# Substitutions in a minibinder against a thioredoxin fold protein

The target is a thioredoxin fold domain-containing protein from Oxalobacteraceae.

Target sequence: MEAHVKTITPERRAAIMARIEKEARGISTGSGAPNKAFVFFDPHCSYCSDLWRATHSVENQVDFVWVPVSVFGEESAAMGAVILESANPAAIMSANEESMRLSENPLAITSVPTEAALSTVESNTALMHALDPAAPIQSVPLMYYRSAKGQIEVIPGALDAGALKSALKLE

Starting binder: RVEAIARALKRELGDEGLVRLILFWHREKKPSGVKTFEEYLGQVKSREEIEELVRRFRRAERERRRR

Structure prediction before any mutation:
Amino acid sequence: MEAHVKTITPERRAAIMARIEKEARGISTGSGAPNKAFVFFDPHCSYCSDLWRATHSVENQVDFVWVPVSVFGEESAAMGAVILESANPAAIMSANEESMRLSENPLAITSVPTEAALSTVESNTALMHALDPAAPIQSVPLMYYRSAKGQIEVIPGALDAGALKSALKLE
Amino acid sequence: RVEAIARALKRELGDEGLVRLILFWHREKKPSGVKTFEEYLGQVKSREEIEELVRRFRRAERERRRR
């Protein structure tokens, strides 16, 4: 649903993006690309895993930061925290997202996450809701995108690779 | 085709087994340029490659359980 995004002024979009860049804590793909995206996702959300897969087609053009939130409950918060504090967050996230896609099951949590990591997921979740209080509480995945030219887009929901390229105005 | 391989692995290993195999693959050192398990499955040239991966996985699982 994009109706509320269309009513936001360019100045407010810029302020929202700046706040995300300052406050969101996530897992970077590390591409170094000049276009930047922050994607709020829940580790137990299958639509989030669909979007995750689609982003591989543009990872050389967009530097993605995946921001774990807890929309579906405490188990999502725990998995997000485990990913964030692991020795290799990108690998653990990739395994979780592929398990969701290929086996329809998330990773099993085998350790108790720290309070600090849980607090980070809680802060990410509060941030996501504060940016768009009119959006439904379960509106993941949610992408905030800034192009190298400074254009800002807000893209709710999962898209396939072709739709994603169109939405981000990529070739 | 990738889905067919994944279904076969799910039948052999069970639901939890496939989840654990995917995690094992992501933690293992990988050939240059292969970033995801799905990408790996799409590039596999022979059944023997899959069987070798499963053997390494099962060896690692046995070692984990000894603790």
């Amino acid at each position: 649903m994009e109706a509320h995004v269309k009513t936001i002024t360019p100045e407010r979009r810029a302020a929202i993006m700046a706040r995300i860049e300052k406050e969101a804590r996530g897992i970077s793909t590390g591409s170094g690309a000049p276009n930047k995206a922050f994607v709020f996702f829940d580790p137990h959300c299958s639509y989030c895993s669909d979007l995750w897969r689609a982003t591989h087609s543009v990872e050389n053009q967009v530097d993605f930061v995946w921001v774990p939130v807890s929309v579906f409950g405490e188990e999502s918060a725990a998995m997000g925290a485990v990913i964030l504090e692991s020795a290799n967050p990108a690998a653990i996230m990739s395994a979780n997202e592929e398990s969701m896609r290929l086996s329809e099951n998330p990773l099993a949590i085998t350790s108790v996450p720290t309070e600090a990591a849980l607090s980070t997921v809680e802060s990410n979740t509060a941030l996501m809701h504060a940016l768009d209080p009119a959006a439904p509480i379960q509106s993941v995945p949610l992408m905030y995108y800034r192009s190298a030219k400074g254009q800002i887009e807000v893209i709710p929901g999962a898209l396939d690779a072709g739709a994603l390229k169109s939405a981000l105005k990529l070739e | 085709r990738v889905e067919a391989i994944a279904r076969a692995l799910k039948r052999e290993l069970g639901d939890e087994g496939l989840v654990r195999l995917i995690l094992f693959w992501h933690r293992e050192k990988k050939p240059s340029g292969v970033k995801t398990f799905e990408e790996y499955l799409g590039q596999v040239k022979s059944r023997e490659e899959i069987e070798e991966l499963v053997r390494r996985f099962r060896r690692a699982e046995r070692e984990r359980r000894r603790r």

All structures and binding effects here are computed, and none has been tested experimentally.

## Trial 1: p.Leu18Tyr

Problem: Binder Leu18 lies in helix 2, with unknown contacts because the starting design cannot be placed reliably on the target. Is p.Leu18Tyr enhancing, neutral or detrimental for predicted affinity?

Solution: Detrimental. Placement stays uncertain with the larger tyrosine, so no contact explains the loss.

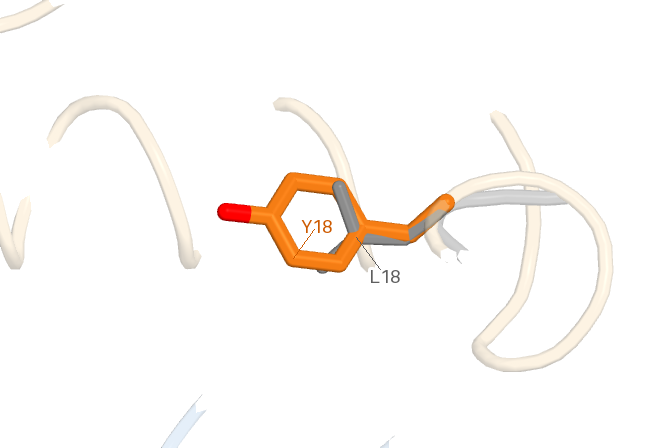
p.Leu18Tyr, with the old binder overlaid on the new pose (old side chain gray, new orange); target residues, otherwise blue, are too distant to draw. Throughout, dashed lines are the polar contacts of just the one model drawn; a bond that most other predictions lack is treated as absent in the text.

## Trial 2: p.Ile22Phe

Problem: Binder Ile22, in helix 2, has no established partner. Which way does p.Ile22Phe shift affinity?

Solution: Downward; predicted affinity drops. An aromatic ring replaces a branched side chain, and the binding mode remains unresolved.

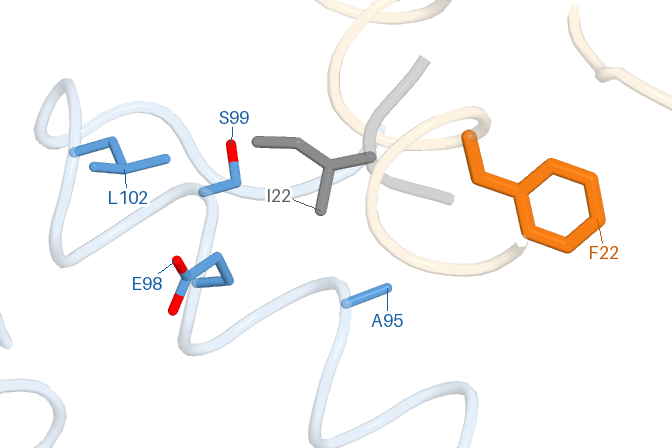
p.Ile22Phe with target Ala95, Glu98, Ser99 and Leu102.

## Trial 3: p.His26Arg

Problem: The contacts of binder His26, further along helix 2, are also unknown. What does p.His26Arg do to the interaction?

Solution: It loosens the modeled interaction. The long, positive arginine has no dependable contacts to show why.

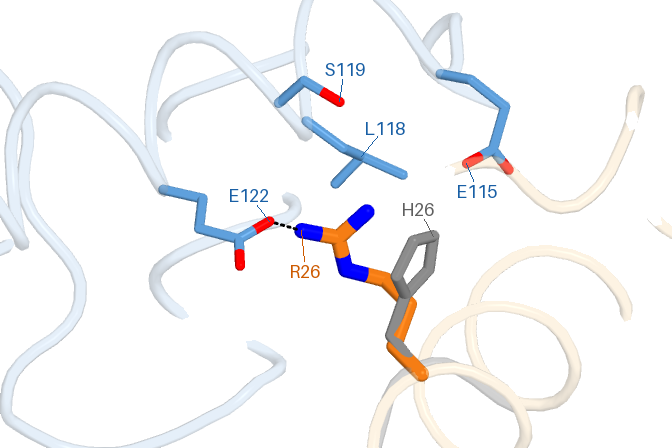
p.His26Arg, old binder overlaid on the new pose, with target Glu115, Leu118, Ser119 and Glu122.

## Trial 4: p.Thr36Lys

Problem: Binder Thr36 is a loop residue with undetermined partners. True or false: compared with the current lead, p.Thr36Lys changes binding very little.

Solution: False; predicted binding deteriorates. The added length and charge bring no convincing pose.

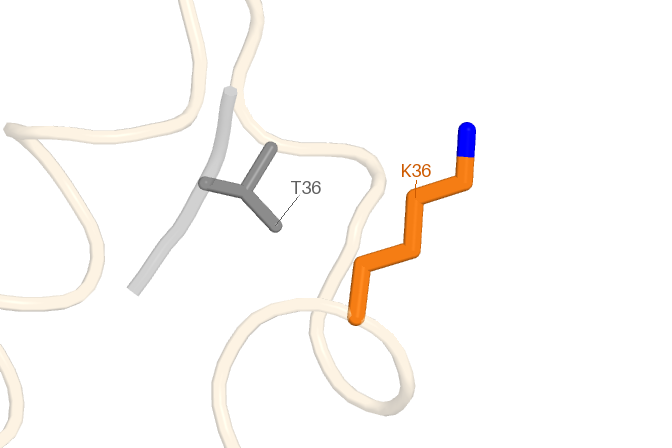
p.Thr36Lys, old binder overlaid on the new pose, with no target residue nearby.

## Trial 5: p.Phe37Lys

Problem: Binder Phe37 opens helix 3, its contacts unresolved. Would p.Phe37Lys be a step backward?

Solution: Yes, computed binding worsens. Losing a hydrophobic ring may matter, but the pose is too uncertain to tell.

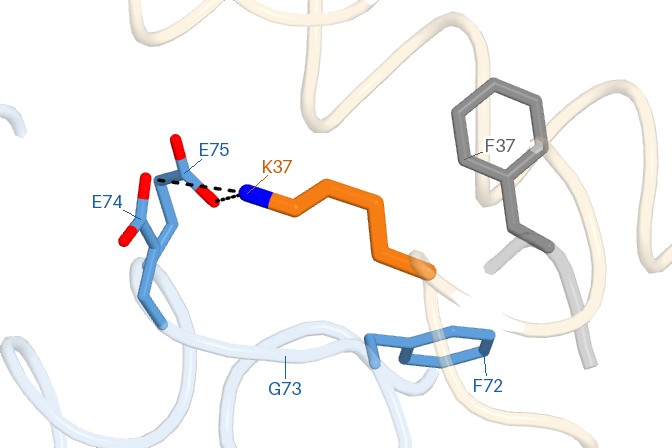
p.Phe37Lys, old binder overlaid on the new pose, with target Phe72, Gly73, Glu74 and Glu75.

## Trial 6: p.Val19Tyr

Problem: Binder Val19, in helix 2, has no assignable contacts. Is p.Val19Tyr enhancing, neutral or detrimental?

Solution: Detrimental to predicted affinity. Tyrosine's bulk is a possible cause, with no reliable structure to confirm it.

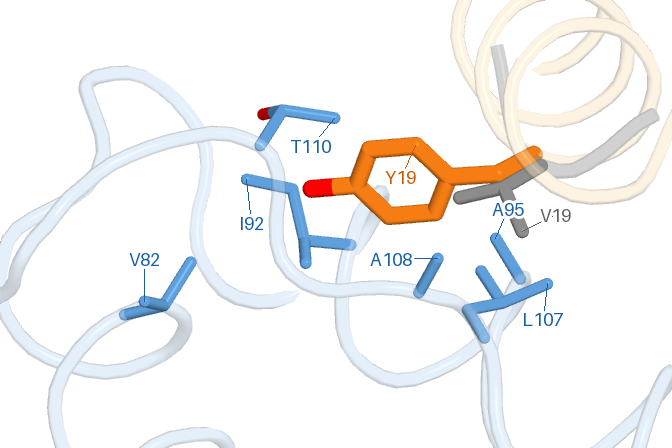
p.Val19Tyr, old binder overlaid on the new pose, with target residues including Ile92, Ala95 and Leu107.

## Trial 7: p.Ile22Arg

Problem: With the partners of binder Ile22 still unknown, which way does p.Ile22Arg shift affinity?

Solution: Downward, by prediction, and docking remains ambiguous. Since phenylalanine also loses here, a compact aliphatic side chain may suit this position.

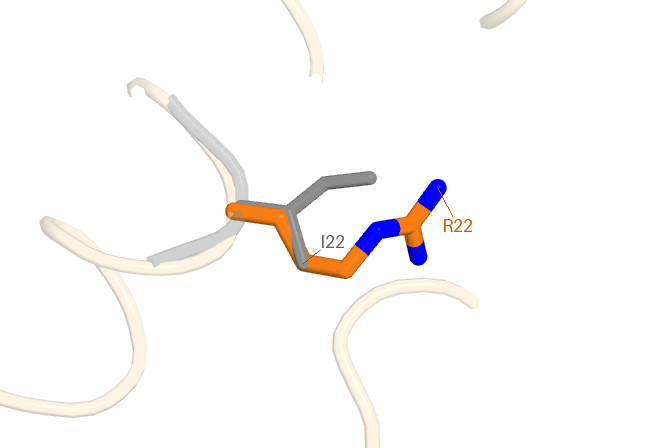
p.Ile22Arg, old binder overlaid on the new pose, with no target residue in range.

## Trial 8: p.Lys35Leu

Problem: Binder Lys35 sits in the loop before helix 3, without defined contacts. What does p.Lys35Leu do to the interaction?

Solution: It is expected to loosen it. Placement stays doubtful, so blaming the lost positive charge is only a guess.

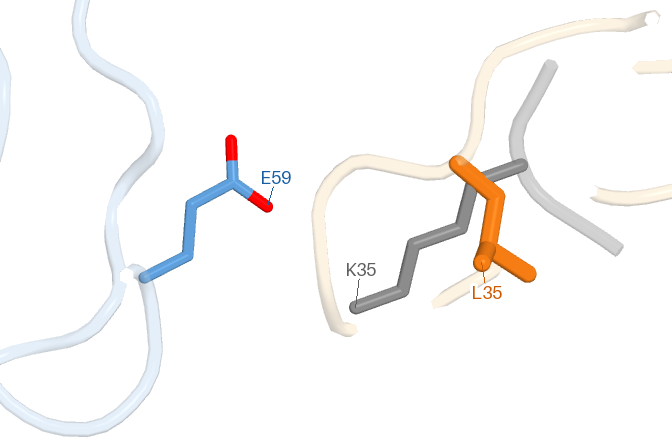
p.Lys35Leu with target Glu59.

## Trial 9: p.Phe24Tyr

Problem: Binder Phe24, in helix 2, has no known partners. True or false: compared with the current lead, still the starting design, p.Phe24Tyr changes binding very little.

Solution: False; predicted binding improves greatly, and this variant becomes the current lead. The binder now has a defined pose, yet Tyr24 makes no consistent target contact. Its added hydroxyl may help organize the binder's own fold, but the contacts do not explain the gain.

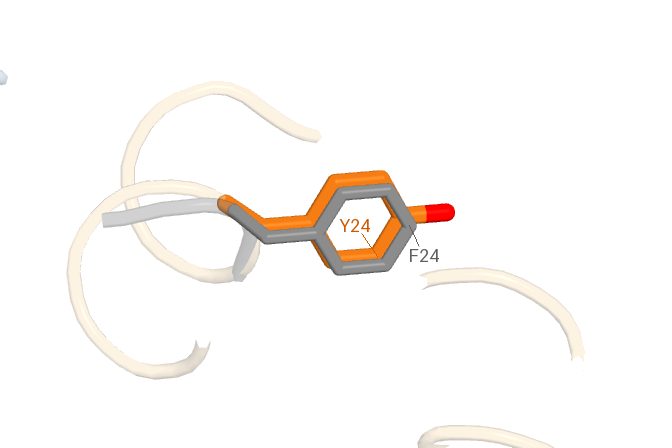
p.Phe24Tyr, with no target residue close enough to draw.

## Trial 10: p.Asp15Leu

Problem: Binder Asp15, early in helix 2, only grazes target Asn105. Would p.Asp15Leu be a step backward?

Solution: Yes, predicted binding worsens sharply. Leu15 rests against target Ser103 and Asn105, while binder Arg27 and Thr36 gain packing with target Ile92 and Glu98. However, binder Val19, Thr36 and Phe37 lose packing with target Ser99, His56 and Glu98, respectively. Accommodating leucine may disturb more than it adds.

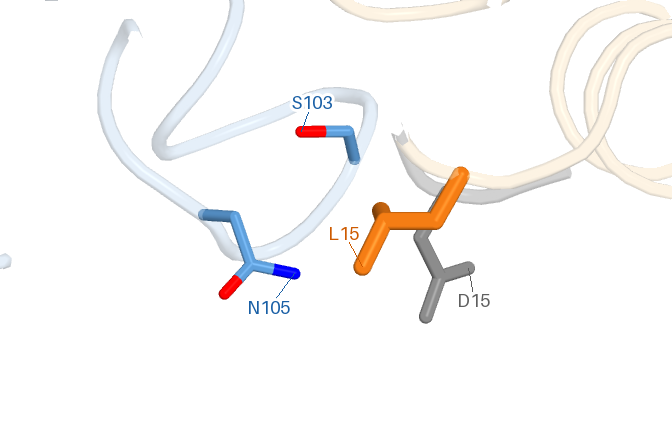
p.Asp15Leu with target Ser103 and Asn105.

## Trial 11: p.Glu38Lys

Problem: Binder Glu38, in helix 3, forms salt bridges with target Arg53 and Arg101, plus a backbone hydrogen bond to the nearby, like-charged Glu98. Is p.Glu38Lys enhancing, neutral or detrimental?

Solution: Strongly detrimental to predicted affinity, and the defined pose disappears. Reversing the charge probably turns attraction to both arginines into repulsion.

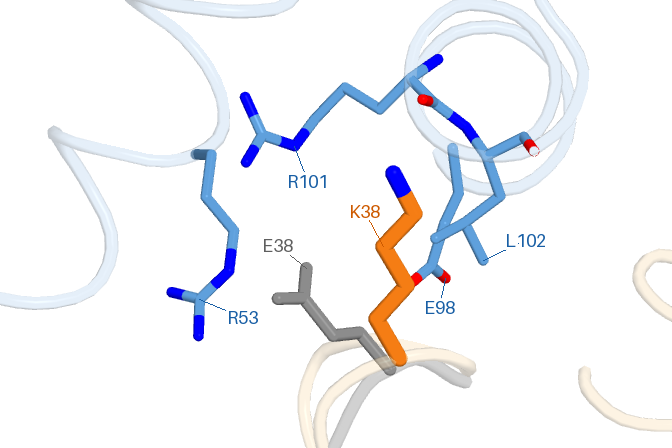
p.Glu38Lys, overlaid on the earlier pose, with target Arg53, Glu98, Arg101 and Leu102.

## Trial 12: p.Glu38Asp

Problem: Binder Glu38 pairs with target Arg53 and Arg101. Which way does p.Glu38Asp shift affinity?

Solution: Steeply downward in the prediction, leaving no reliable pose. Aspartate keeps the charge but is one methylene shorter, suggesting that the salt bridges need reach too.

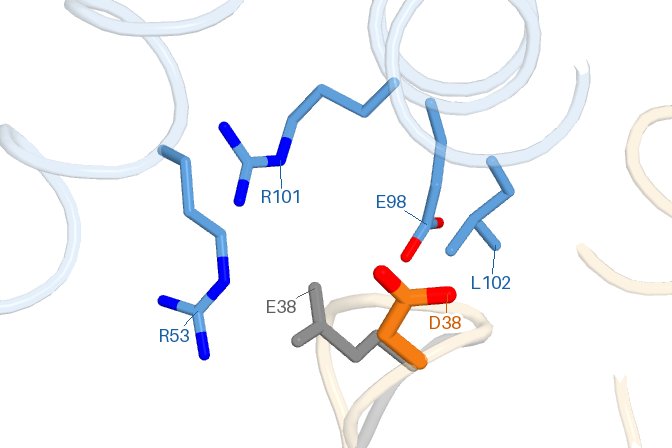
p.Glu38Asp, overlaid on the earlier pose, with target Arg53, Glu98, Arg101 and Leu102.

## Trial 13: p.His26Arg

Problem: In the current lead, binder His26 lies against target Ser94 and Ala95 and hydrogen-bonds to Glu98. What does p.His26Arg do now?

Solution: It greatly loosens the modeled interaction, and placement becomes uncertain. Arginine could pair with glutamate in principle, but probably cannot reproduce the compact ring's fit against this target helix.

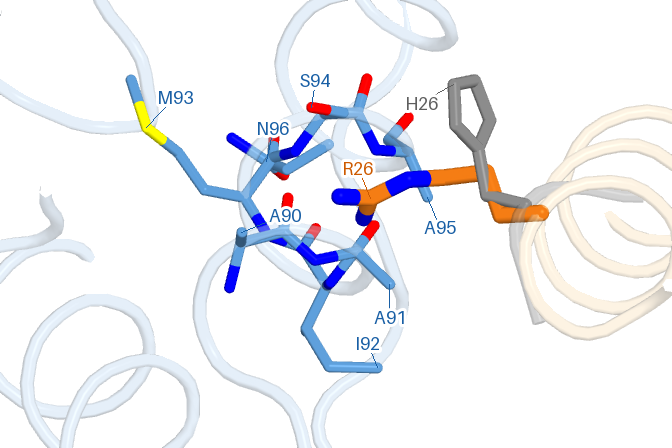
p.His26Arg, overlaid on the earlier pose, with target Ala90 through Asn96.

## Trial 14: p.Val19Tyr

Problem: Binder Val19 now nestles against target Ser99 and Leu107. True or false: p.Val19Tyr changes the current lead's binding very little.

Solution: False; predicted binding deteriorates severely. Tyr19 meets target Ala95 and Leu107, and the binder shifts. Its Ile22, Leu23 and His26 lose packing with target Ser99, Leu107 and Ala95, respectively. The large ring likely pushes helix 2 out of place.

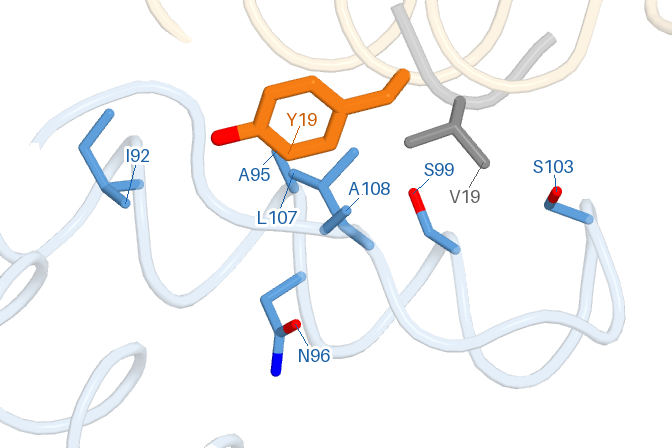
p.Val19Tyr with target residues including Ala95, Ser99 and Leu107.

## Trial 15: p.Thr36Tyr

Problem: Binder loop residue Thr36 touches target His56 and hydrogen-bonds to Glu98. Would p.Thr36Tyr be a step backward?

Solution: Yes, computed binding is far worse, with no trustworthy pose. Tyrosine probably cannot put its hydroxyl where threonine does. Together with the lysine result, this suggests a preference for a small polar residue.

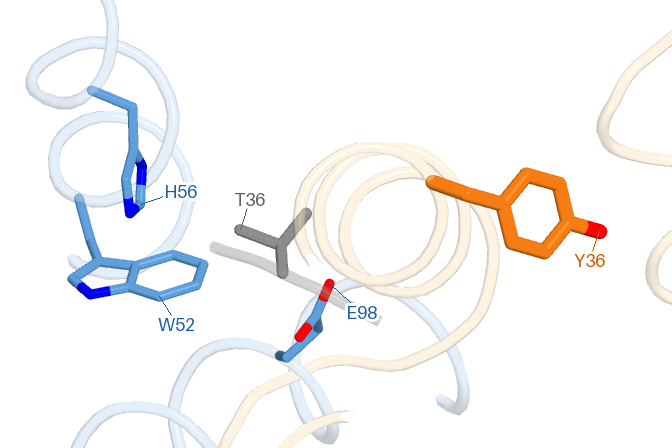
p.Thr36Tyr, overlaid on the earlier pose, with target Trp52, His56 and Glu98.

## Trial 16: p.Phe37Pro

Problem: Binder Phe37 leans on target Glu98 and Leu102, and its backbone hydrogen-bonds to Glu98. Is p.Phe37Pro enhancing, neutral or detrimental?

Solution: Highly detrimental to predicted affinity, and the binder no longer docks convincingly. Proline lacks the backbone NH that likely supplies that bond. Like lysine earlier, it also removes the aromatic ring, so both losses may count.

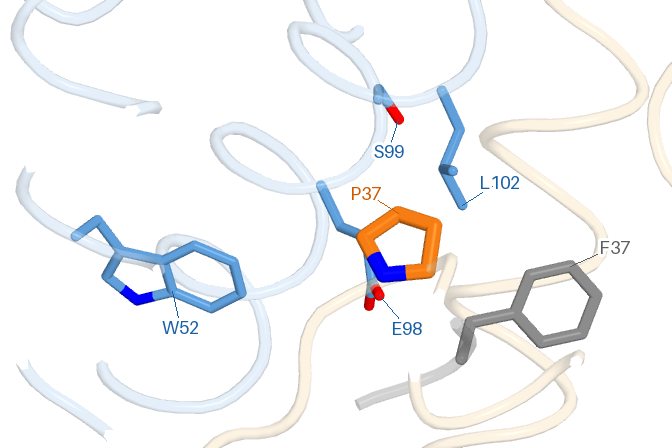
p.Phe37Pro, overlaid on the earlier pose, with target Trp52, Glu98, Ser99 and Leu102.

## Trial 17: p.Asp15Pro

Problem: Binder Asp15 just brushes target Asn105. Which way does p.Asp15Pro shift affinity?

Solution: Upward; predicted affinity rises, and this variant becomes the current lead. Pro15 makes a backbone hydrogen bond with target Ser103. Binder Lys10 gains packing with target Ser103 and a salt bridge to Glu104, and binder Val19 reaches target Asn105. Binder Ile22, Thr36 and Phe37 give up packing with target Ser99, His56 and Glu98, respectively.

Leucine here shares the last two losses, so those alone cannot explain its poor result. Proline often suits the beginning of a helix, and its rigidity may align this region with the target loop as leucine does not.

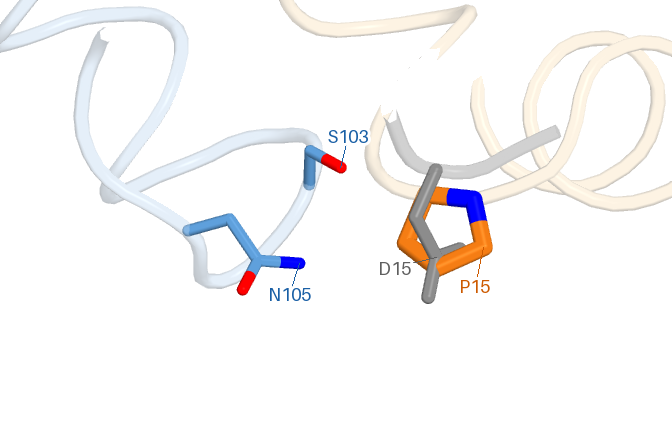
p.Asp15Pro with target Ser103 and Asn105.

## What this target wants from a binder

The best design carries p.Phe24Tyr and p.Asp15Pro. Its interface is confidently modeled, and it is predicted to bind far better than the start.

Final binder: RVEAIARALKRELGPEGLVRLILYWHREKKPSGVKTFEEYLGQVKSREEIEELVRRFRRAERERRRR

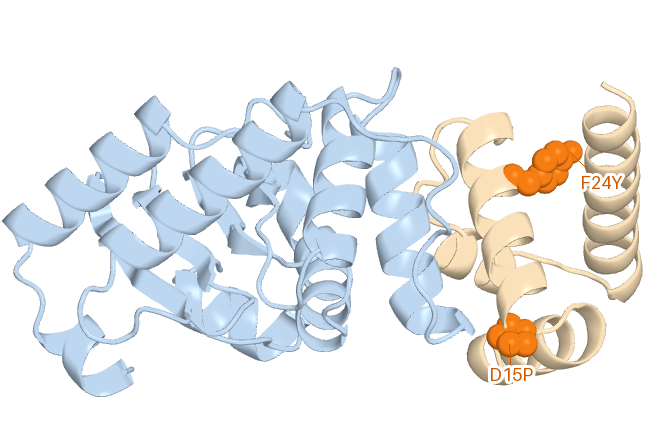
The final complex, target pale blue and binder pale orange, with the side chains from p.Phe24Tyr and p.Asp15Pro as orange spheres.

The predictions favor an aliphatic face on binder helix 2, where Leu18, Val19, Ile22 and Leu23 cover the target surface around Ala95, Ser99, Leu102, Ser103 and Leu107. Target Glu98 is a hub, met by the binder's compact His26, small Thr36 and the backbone of Phe37 and Glu38.

Complementary charges complete the interface: a full-length glutamate at binder position 38 for target Arg53 and Arg101, binder Lys35 for target Glu59, and binder Lys10 for target Glu104. The predictions also favor the binder's rigid Pro15 and, apparently indirectly, Tyr24.

They disfavor bulky replacements at binder positions 18, 19, 22, 26 and 36, leucine at 15 or 35, lysine or proline at 37, and a shortened or positive side chain at 38.